Target, the S1 motif domain of transcription elongation factor SPT6 from Cryptococcus neoformans var. neoformans serotype D: GLKVTATVRKAISARVFCQLESGLDAVLERDYVADEDQAPVTSCDEVFKPRQAIKGVVIMPEPARFQVRISTR

Starting design, a 92-residue minibinder: SRLARIFERDPDAILREVRRVMRRRRVSASTAMFLVFAALGRALFRVFKAFVEEKGGSRLLLSKMSNEEFEAFLEEFIPEFRRAVEERRAAQ

The site on the target is largely nonpolar. Its strands supply G23, L24, V58, P61 and F66, a helical turn carries P63, A64 and R65, and loops contribute L2, E21 and S22. Helix 3 of the starting binder lies against target L2, L24, P61, P63 and F66. Helix 4 covers target S22 to L24 and F66, and helix 5 reaches target A64 and F66.

All structures and binding outcomes here are computed predictions, not measurements. Each step mutates the baseline, meaning the best design so far, and is compared with it. Mutations are always in the binder.

## Step 1: L40S

L40S is predicted to improve binding and enters the baseline. This helix 3 position only grazes target S22, whether it holds leucine or serine, so the contacts do not explain the gain. A small polar side chain may simply suit a spot with little to pack against.

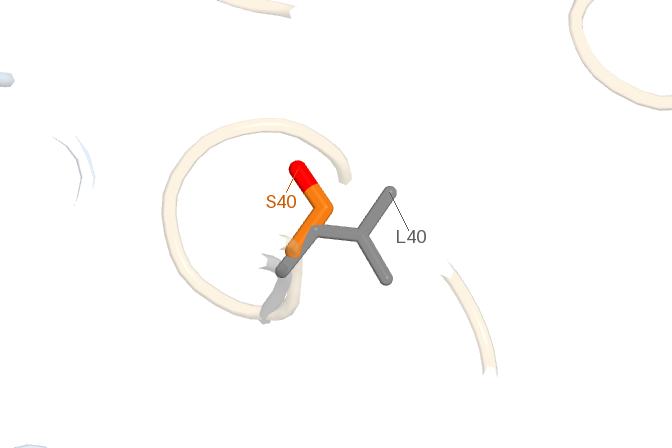
L40S, with the old side chain in gray and the new in orange; target residues, blue in the close-ups, are too distant to appear here. In every panel, a dashed line is a polar contact in that particular model; the description keeps to bonds found in a majority of the models.

## Step 2: F48W

F48W is far inferior by the score and is dropped. In the baseline, binder F48 in helix 4 rests against target F66. With tryptophan, the binder has no reliable placement on the target, possibly because the larger ring cannot fit among the other side chains gathered around that target residue.

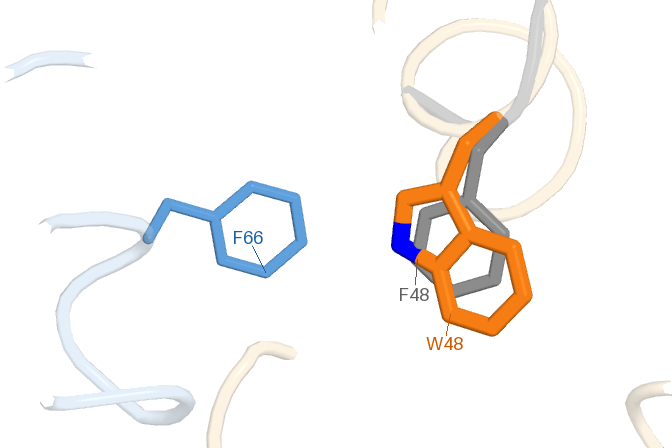
F48W beside target F66.

## Step 3: R25V/F45D

Together, R25V/F45D are predicted to impair binding severely, and neither is kept. Binder R25 in helix 2 only brushes target L2, while F45 in helix 4 covers target G23, L24 and F66. The mutant yields no trustworthy complex. A carboxylate against this nonpolar patch is the likelier cause, although the two mutations are not tested separately.

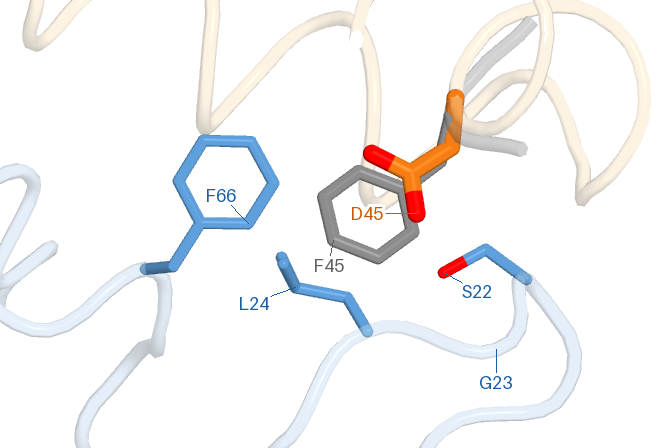
F45D with target S22, G23, L24 and F66.

## Step 4: T31W/F34N

The T31W/F34N variant is far inferior by the score, so the baseline stands. Both positions are in helix 3, where T31 meets target P61 and F34 lies against target L24, P63 and F66. After the change, the binder cannot be placed with confidence. Trading a well-packed ring for a small amide is a plausible cause, but the bulky tryptophan may also contribute.

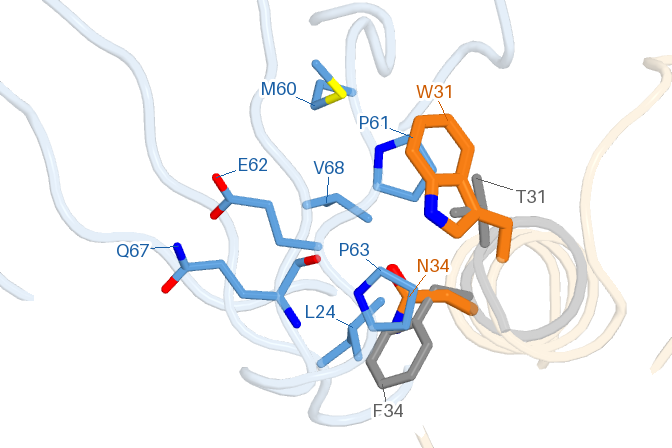
T31W/F34N among target residues including L24, P61, P63 and Q67.

## Step 5: R42P/F48L

R42P/F48L is predicted to impair binding greatly and is discarded. In helix 4 of the baseline, R42 hydrogen-bonds to the backbone of target E21 and leans on target S22, while binder F48 touches target F66. No dependable bound arrangement emerges for the mutant. Proline lacks both the arginine side chain and a backbone NH, and leucine gives up an aromatic contact, so either could be responsible.

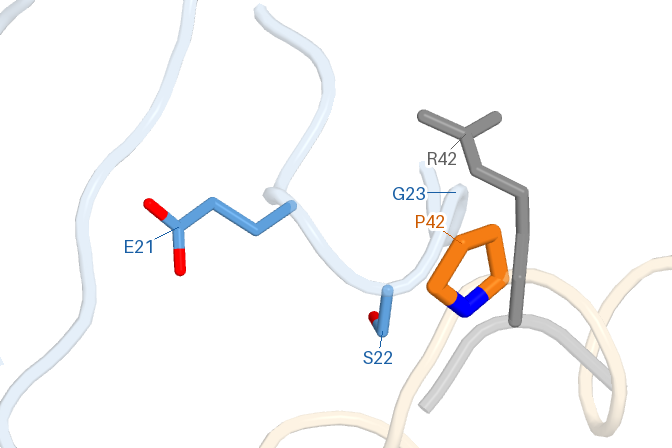
R42P next to target E21, S22 and G23.

## Step 6: T31Y

With T31Y, predicted binding is essentially unchanged, and threonine stays. Binder T31 contacts target P61, and the tyrosine extends to target P63 as well. Aromatic rings often stack well on prolines, yet the wider contact brings no evident net benefit here.

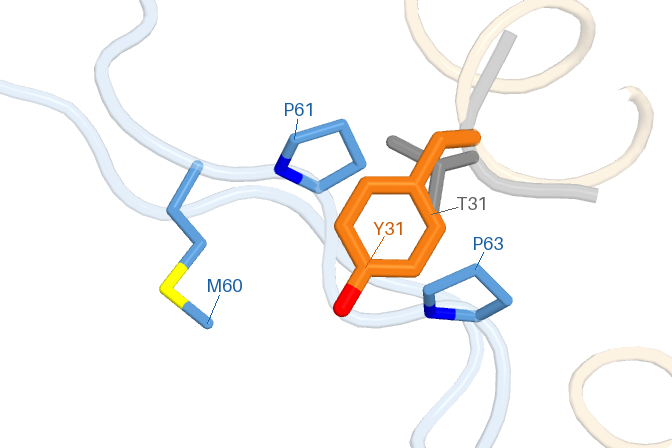
T31Y with target M60, P61 and P63.

## Step 7: T31S

T31S is far superior by the score and joins L40S in the baseline. Serine keeps the contact with target P61, and in helix 5, binder S63 now reaches target P63. The mutation removes just a methyl group. One reading is that the smaller side chain lets the binder settle more comfortably against the two target prolines than threonine or tyrosine allows.

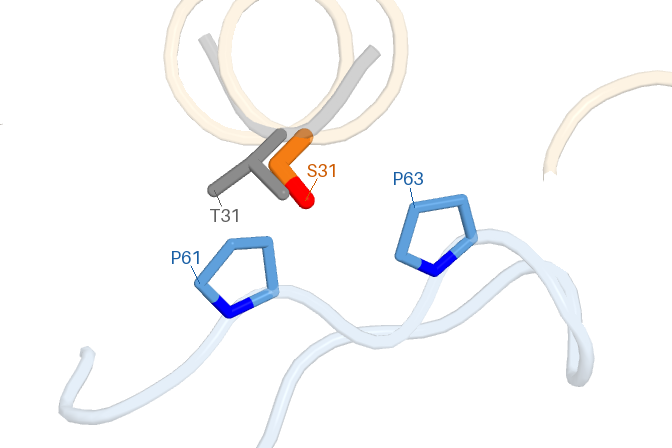
T31S beside target P61 and P63.

## Step 8: F45H

F45H is predicted to impair binding and is not retained. Histidine touches target G23, L24 and F66 as phenylalanine does, and adds a hydrogen bond to the backbone of target G23. Elsewhere, binder F37 gains contact with target L24, and binder S63 leaves target P63. The new bond may not repay the cost of burying a polar ring and shifting the nearby packing.

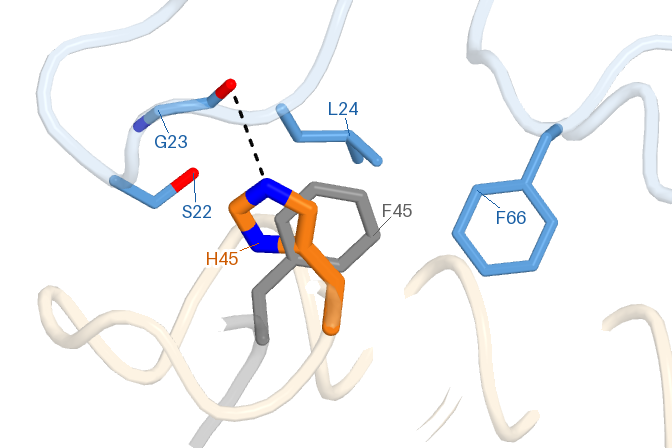
F45H shown with target S22, G23, L24 and F66.

## Step 9: S31Y/R59V

S31Y/R59V gives a design far inferior by the score, and both mutations are dropped. Tyrosine again spans target P61 and P63, where serine meets only P61. In helix 5, R59 has no persistent partner, whereas valine touches target A64, R65 and F66. However, binder F48 loses target F66 and binder S63 loses target P63. Steps 6 and 7 suggest that giving up serine is costly, but the effect of valine alone is unknown.

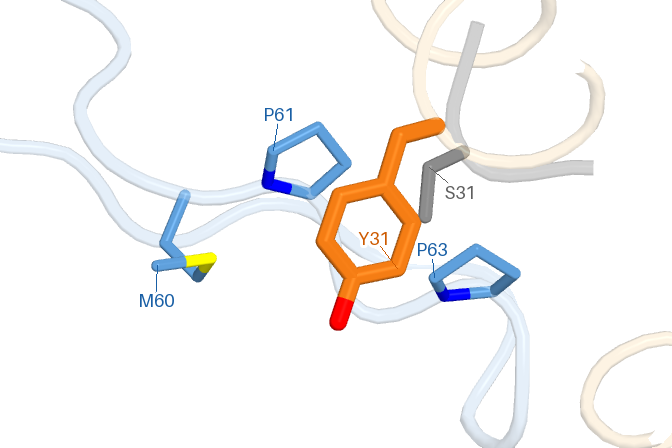
S31Y with target M60, P61 and P63.

## Step 10: F34H

On its own, F34H is predicted to impair binding sharply, so phenylalanine remains. In this baseline, binder F34 nestles among target L24, P63, F66 and Q67, of which histidine retains only P63 and F66. Binder F37 picks up target L24, while binder L62 parts from target F66. Position 34 appears to need a large nonpolar ring, which also fits the result with asparagine in step 4.

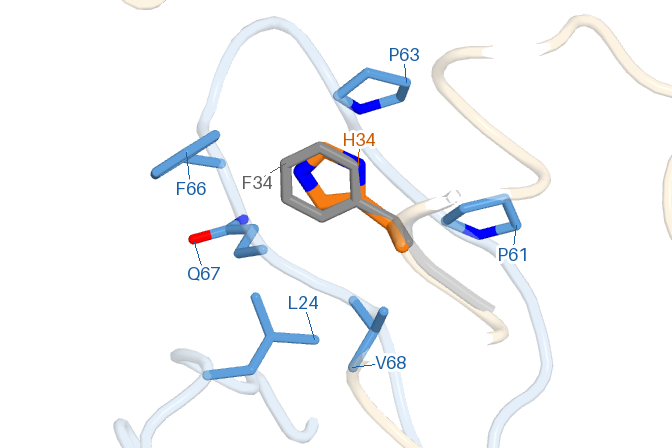
F34H among target L24, P61, P63, F66, Q67 and V68.

## Step 11: F45P/L62E

The F45P/L62E pair is inferior by the score and is set aside. Proline only skims target S22 and F66, in place of the phenylalanine's packing against target G23, L24 and F66. In helix 5, glutamate loses the leucine's contact with target F66. Binder S63 also leaves target P63 and A64, while binder F37 gains target L24 and F66. Lost nonpolar packing at either position, or proline strain in helix 4, could account for the decline.

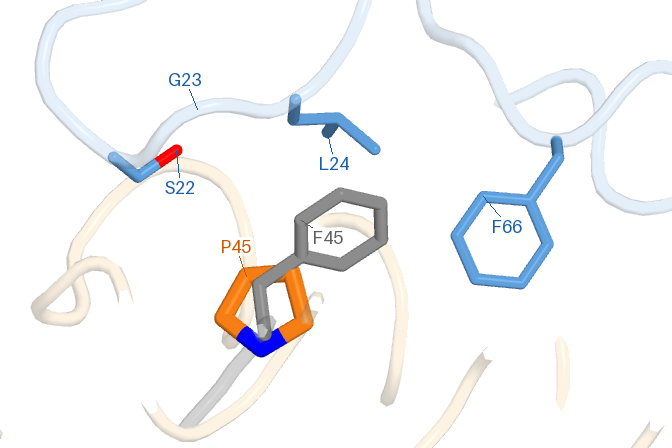
F45P near target S22, G23, L24 and F66.

## Step 12: E54R

E54R leaves the score about level and is not adopted. Neither side chain at this helix 4 position makes lasting contact with the target, which probably explains why even a charge reversal matters so little.

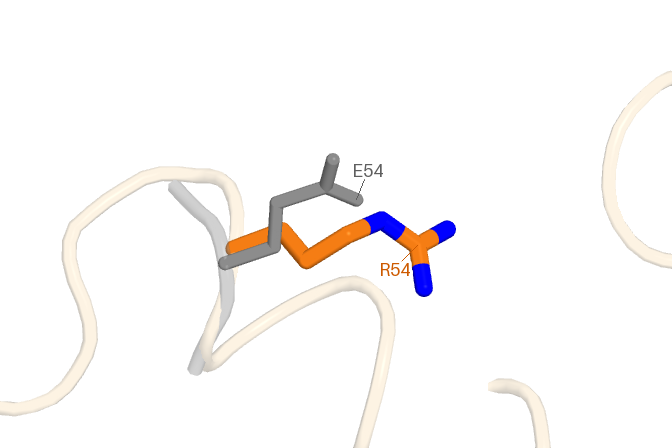
E54R, with no target residue near enough to be drawn.

## Step 13: F37L/F45T

F37L/F45T is predicted to improve binding greatly, and both mutations are carried forward. In helix 3, leucine keeps the backbone hydrogen bond from position 37 to target S22 and adds packing against target L24. Threonine at 45 gives up target F66, stays against target G23 and L24, and hydrogen-bonds to the backbone of target S22.

Nearby, the backbone of binder A38 now bonds to target S22, and binder R42 exchanges its packing there for a backbone-to-backbone hydrogen bond. Binder L35 gains target V58, although binder S63 loses target P63. Two smaller side chains may let the helices close in on the target loop and satisfy its polar groups, but neither mutation can be credited alone.

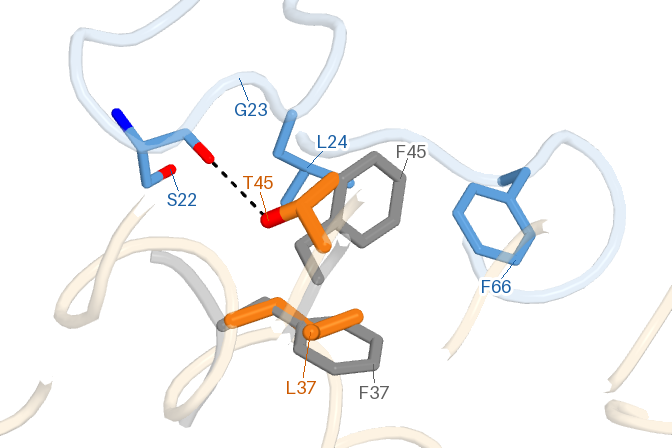
F37L/F45T with target S22, G23, L24 and F66.

## Step 14: A38S

A38S makes no appreciable difference to predicted binding, and alanine is kept. Both residues hydrogen-bond to target S22 through the backbone of helix 3. That bond needs no particular side-chain chemistry, and serine is apparently small enough to leave it undisturbed.

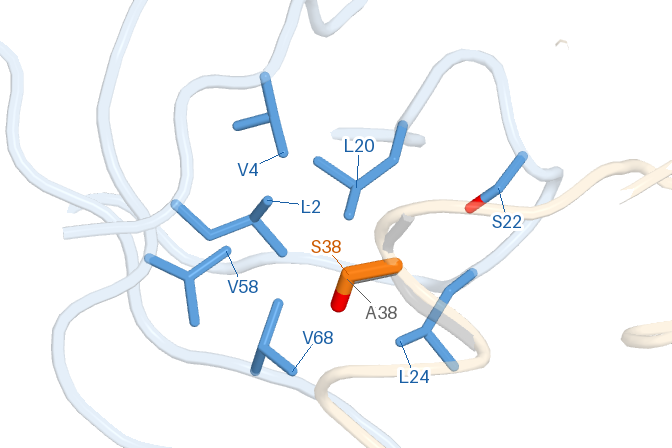
A38S among target residues including L2, S22, L24 and V58.

## Step 15: A38L

At the same position, A38L is inferior by the score and is rejected. Leucine reaches the nonpolar target residues L2, L24 and V58, but the backbone hydrogen bonds from binder positions 37 and 38 to target S22 disappear. Binder L35 also loses target V58, and binder A39 loses target L2. New contacts, including binder F34 with target P61 and a hydrogen bond from binder S58 to the backbone of target A64, do not compensate. The extra bulk probably pushes helix 3 out of position.

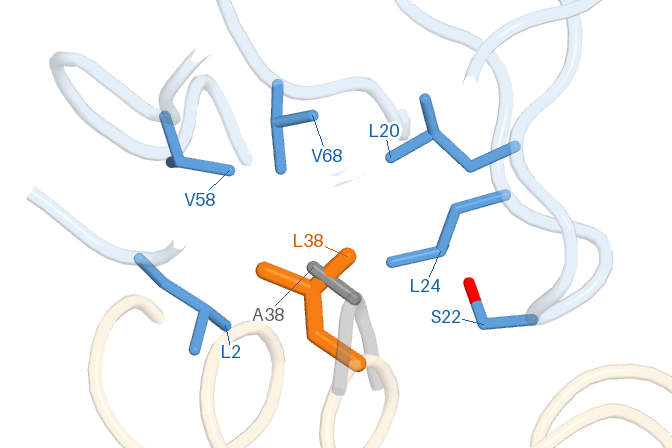
A38L with target L2, L20, S22, L24, V58 and V68.

## Step 16: L61D

By the score, L61D is on a par with the baseline, which stays as it is. Binder L61 in helix 5 has no regular contact with the target, whereas aspartate touches target A64. Meanwhile, binder L35 loses target V58 and binder L62 loses target F66. These changes may offset one another, or each may count for little.

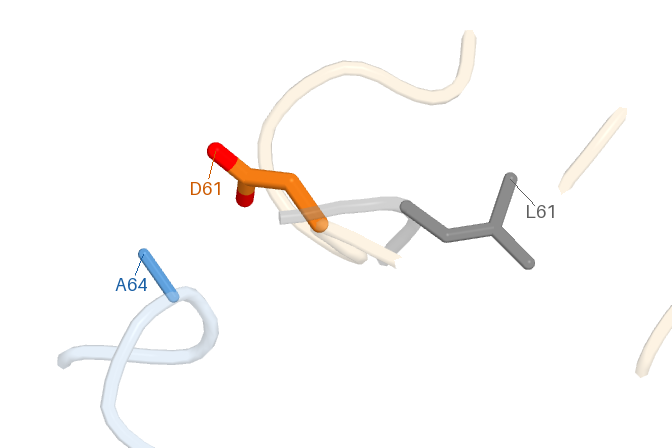
L61D beside target A64.

## Step 17: S40E

S40E is predicted to impair binding, so serine stays. Position 40 still has only a glancing contact with target S22, but binder R42 loses its backbone-to-backbone bond with that residue, and binder L35 leaves target V58. The effect looks indirect. Since serine outperforms both leucine and glutamate, small size may matter more here than polarity alone.

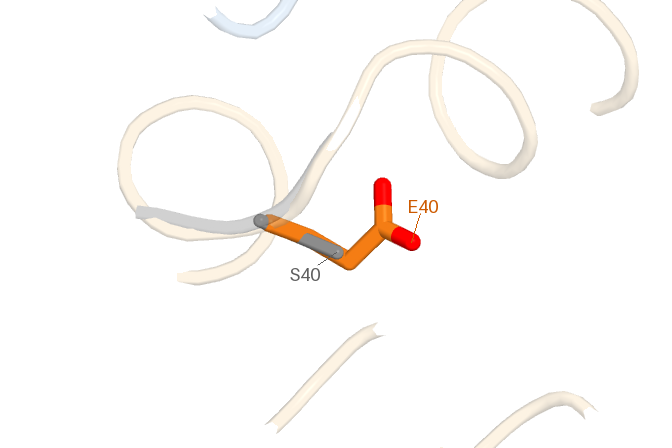
S40E, with no target residue within drawing distance.

## Step 18: G41I

The G41I mutant is inferior by the score and is not kept. Position 41 lies in the loop between helices 3 and 4, and either residue scarcely meets target S22. Binder R42 gains packing against target S22, which does not explain the decline. Glycine may permit a turn that is difficult for the branched isoleucine.

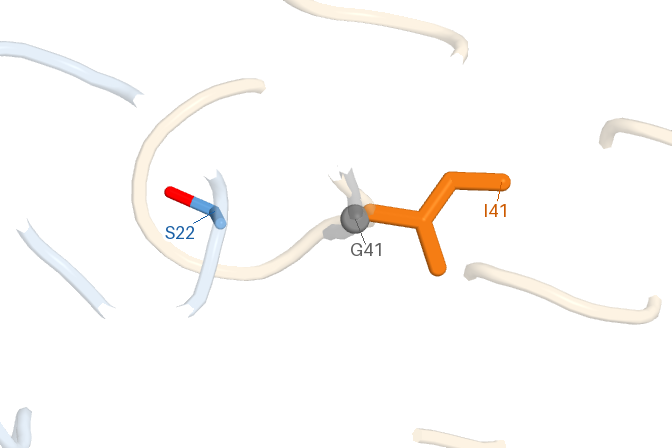
G41I next to target S22.

## The resulting design

The best design overall comes from step 13 and carries T31S/F37L/L40S/F45T. It is far superior to the start by the score, and its interface is modelled with confidence.

Final sequence: SRLARIFERDPDAILREVRRVMRRRRVSASSAMFLVLAASGRALTRVFKAFVEEKGGSRLLLSKMSNEEFEAFLEEFIPEFRRAVEERRAAQ

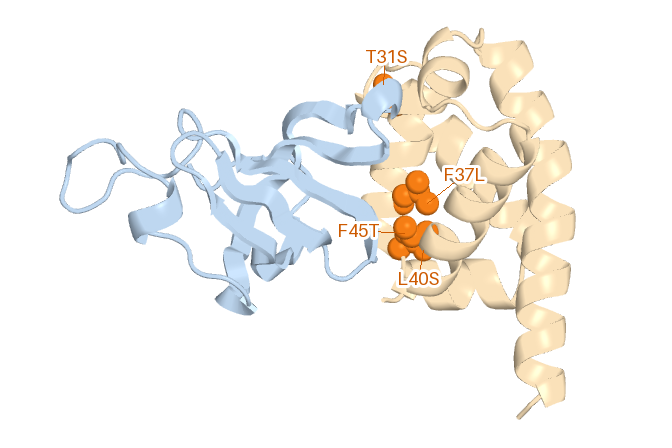
The whole final complex, with the target in pale blue, the binder in pale orange and the side chains that differ from the start as orange spheres.

## What this target wants

The predictions favor nonpolar packing over target L24, P61, P63 and F66, together with close hydrogen bonding to the target loop at E21 and S22. Binder F34 is central to the packing and is best left as a nonpolar aromatic. Beside it, binder L35 covers target V58 and P61. Binder F48, K49, V52, R59 and L62 surround target F66, with phenylalanine preferred to tryptophan at 48.

At the target loop, the favored binder makes backbone hydrogen bonds from positions 37, 38 and 42, supported by the side chains of R42 and T45. This arrangement goes with leucine at 37 paired with threonine at 45, alanine or serine at 38, serine at 40 and glycine at 41. Serine is also the preferred residue at binder position 31, facing target P61.

The predictions argue against histidine at binder positions 34 and 45, and against long or bulky side chains at 38, 40 and 41. Proline at 42 or 45 and aspartate at 45 are suspect too, although each appears only alongside another mutation. Added contacts are no guarantee of better predicted binding, and are best avoided when they cost the hydrogen bonds to target S22.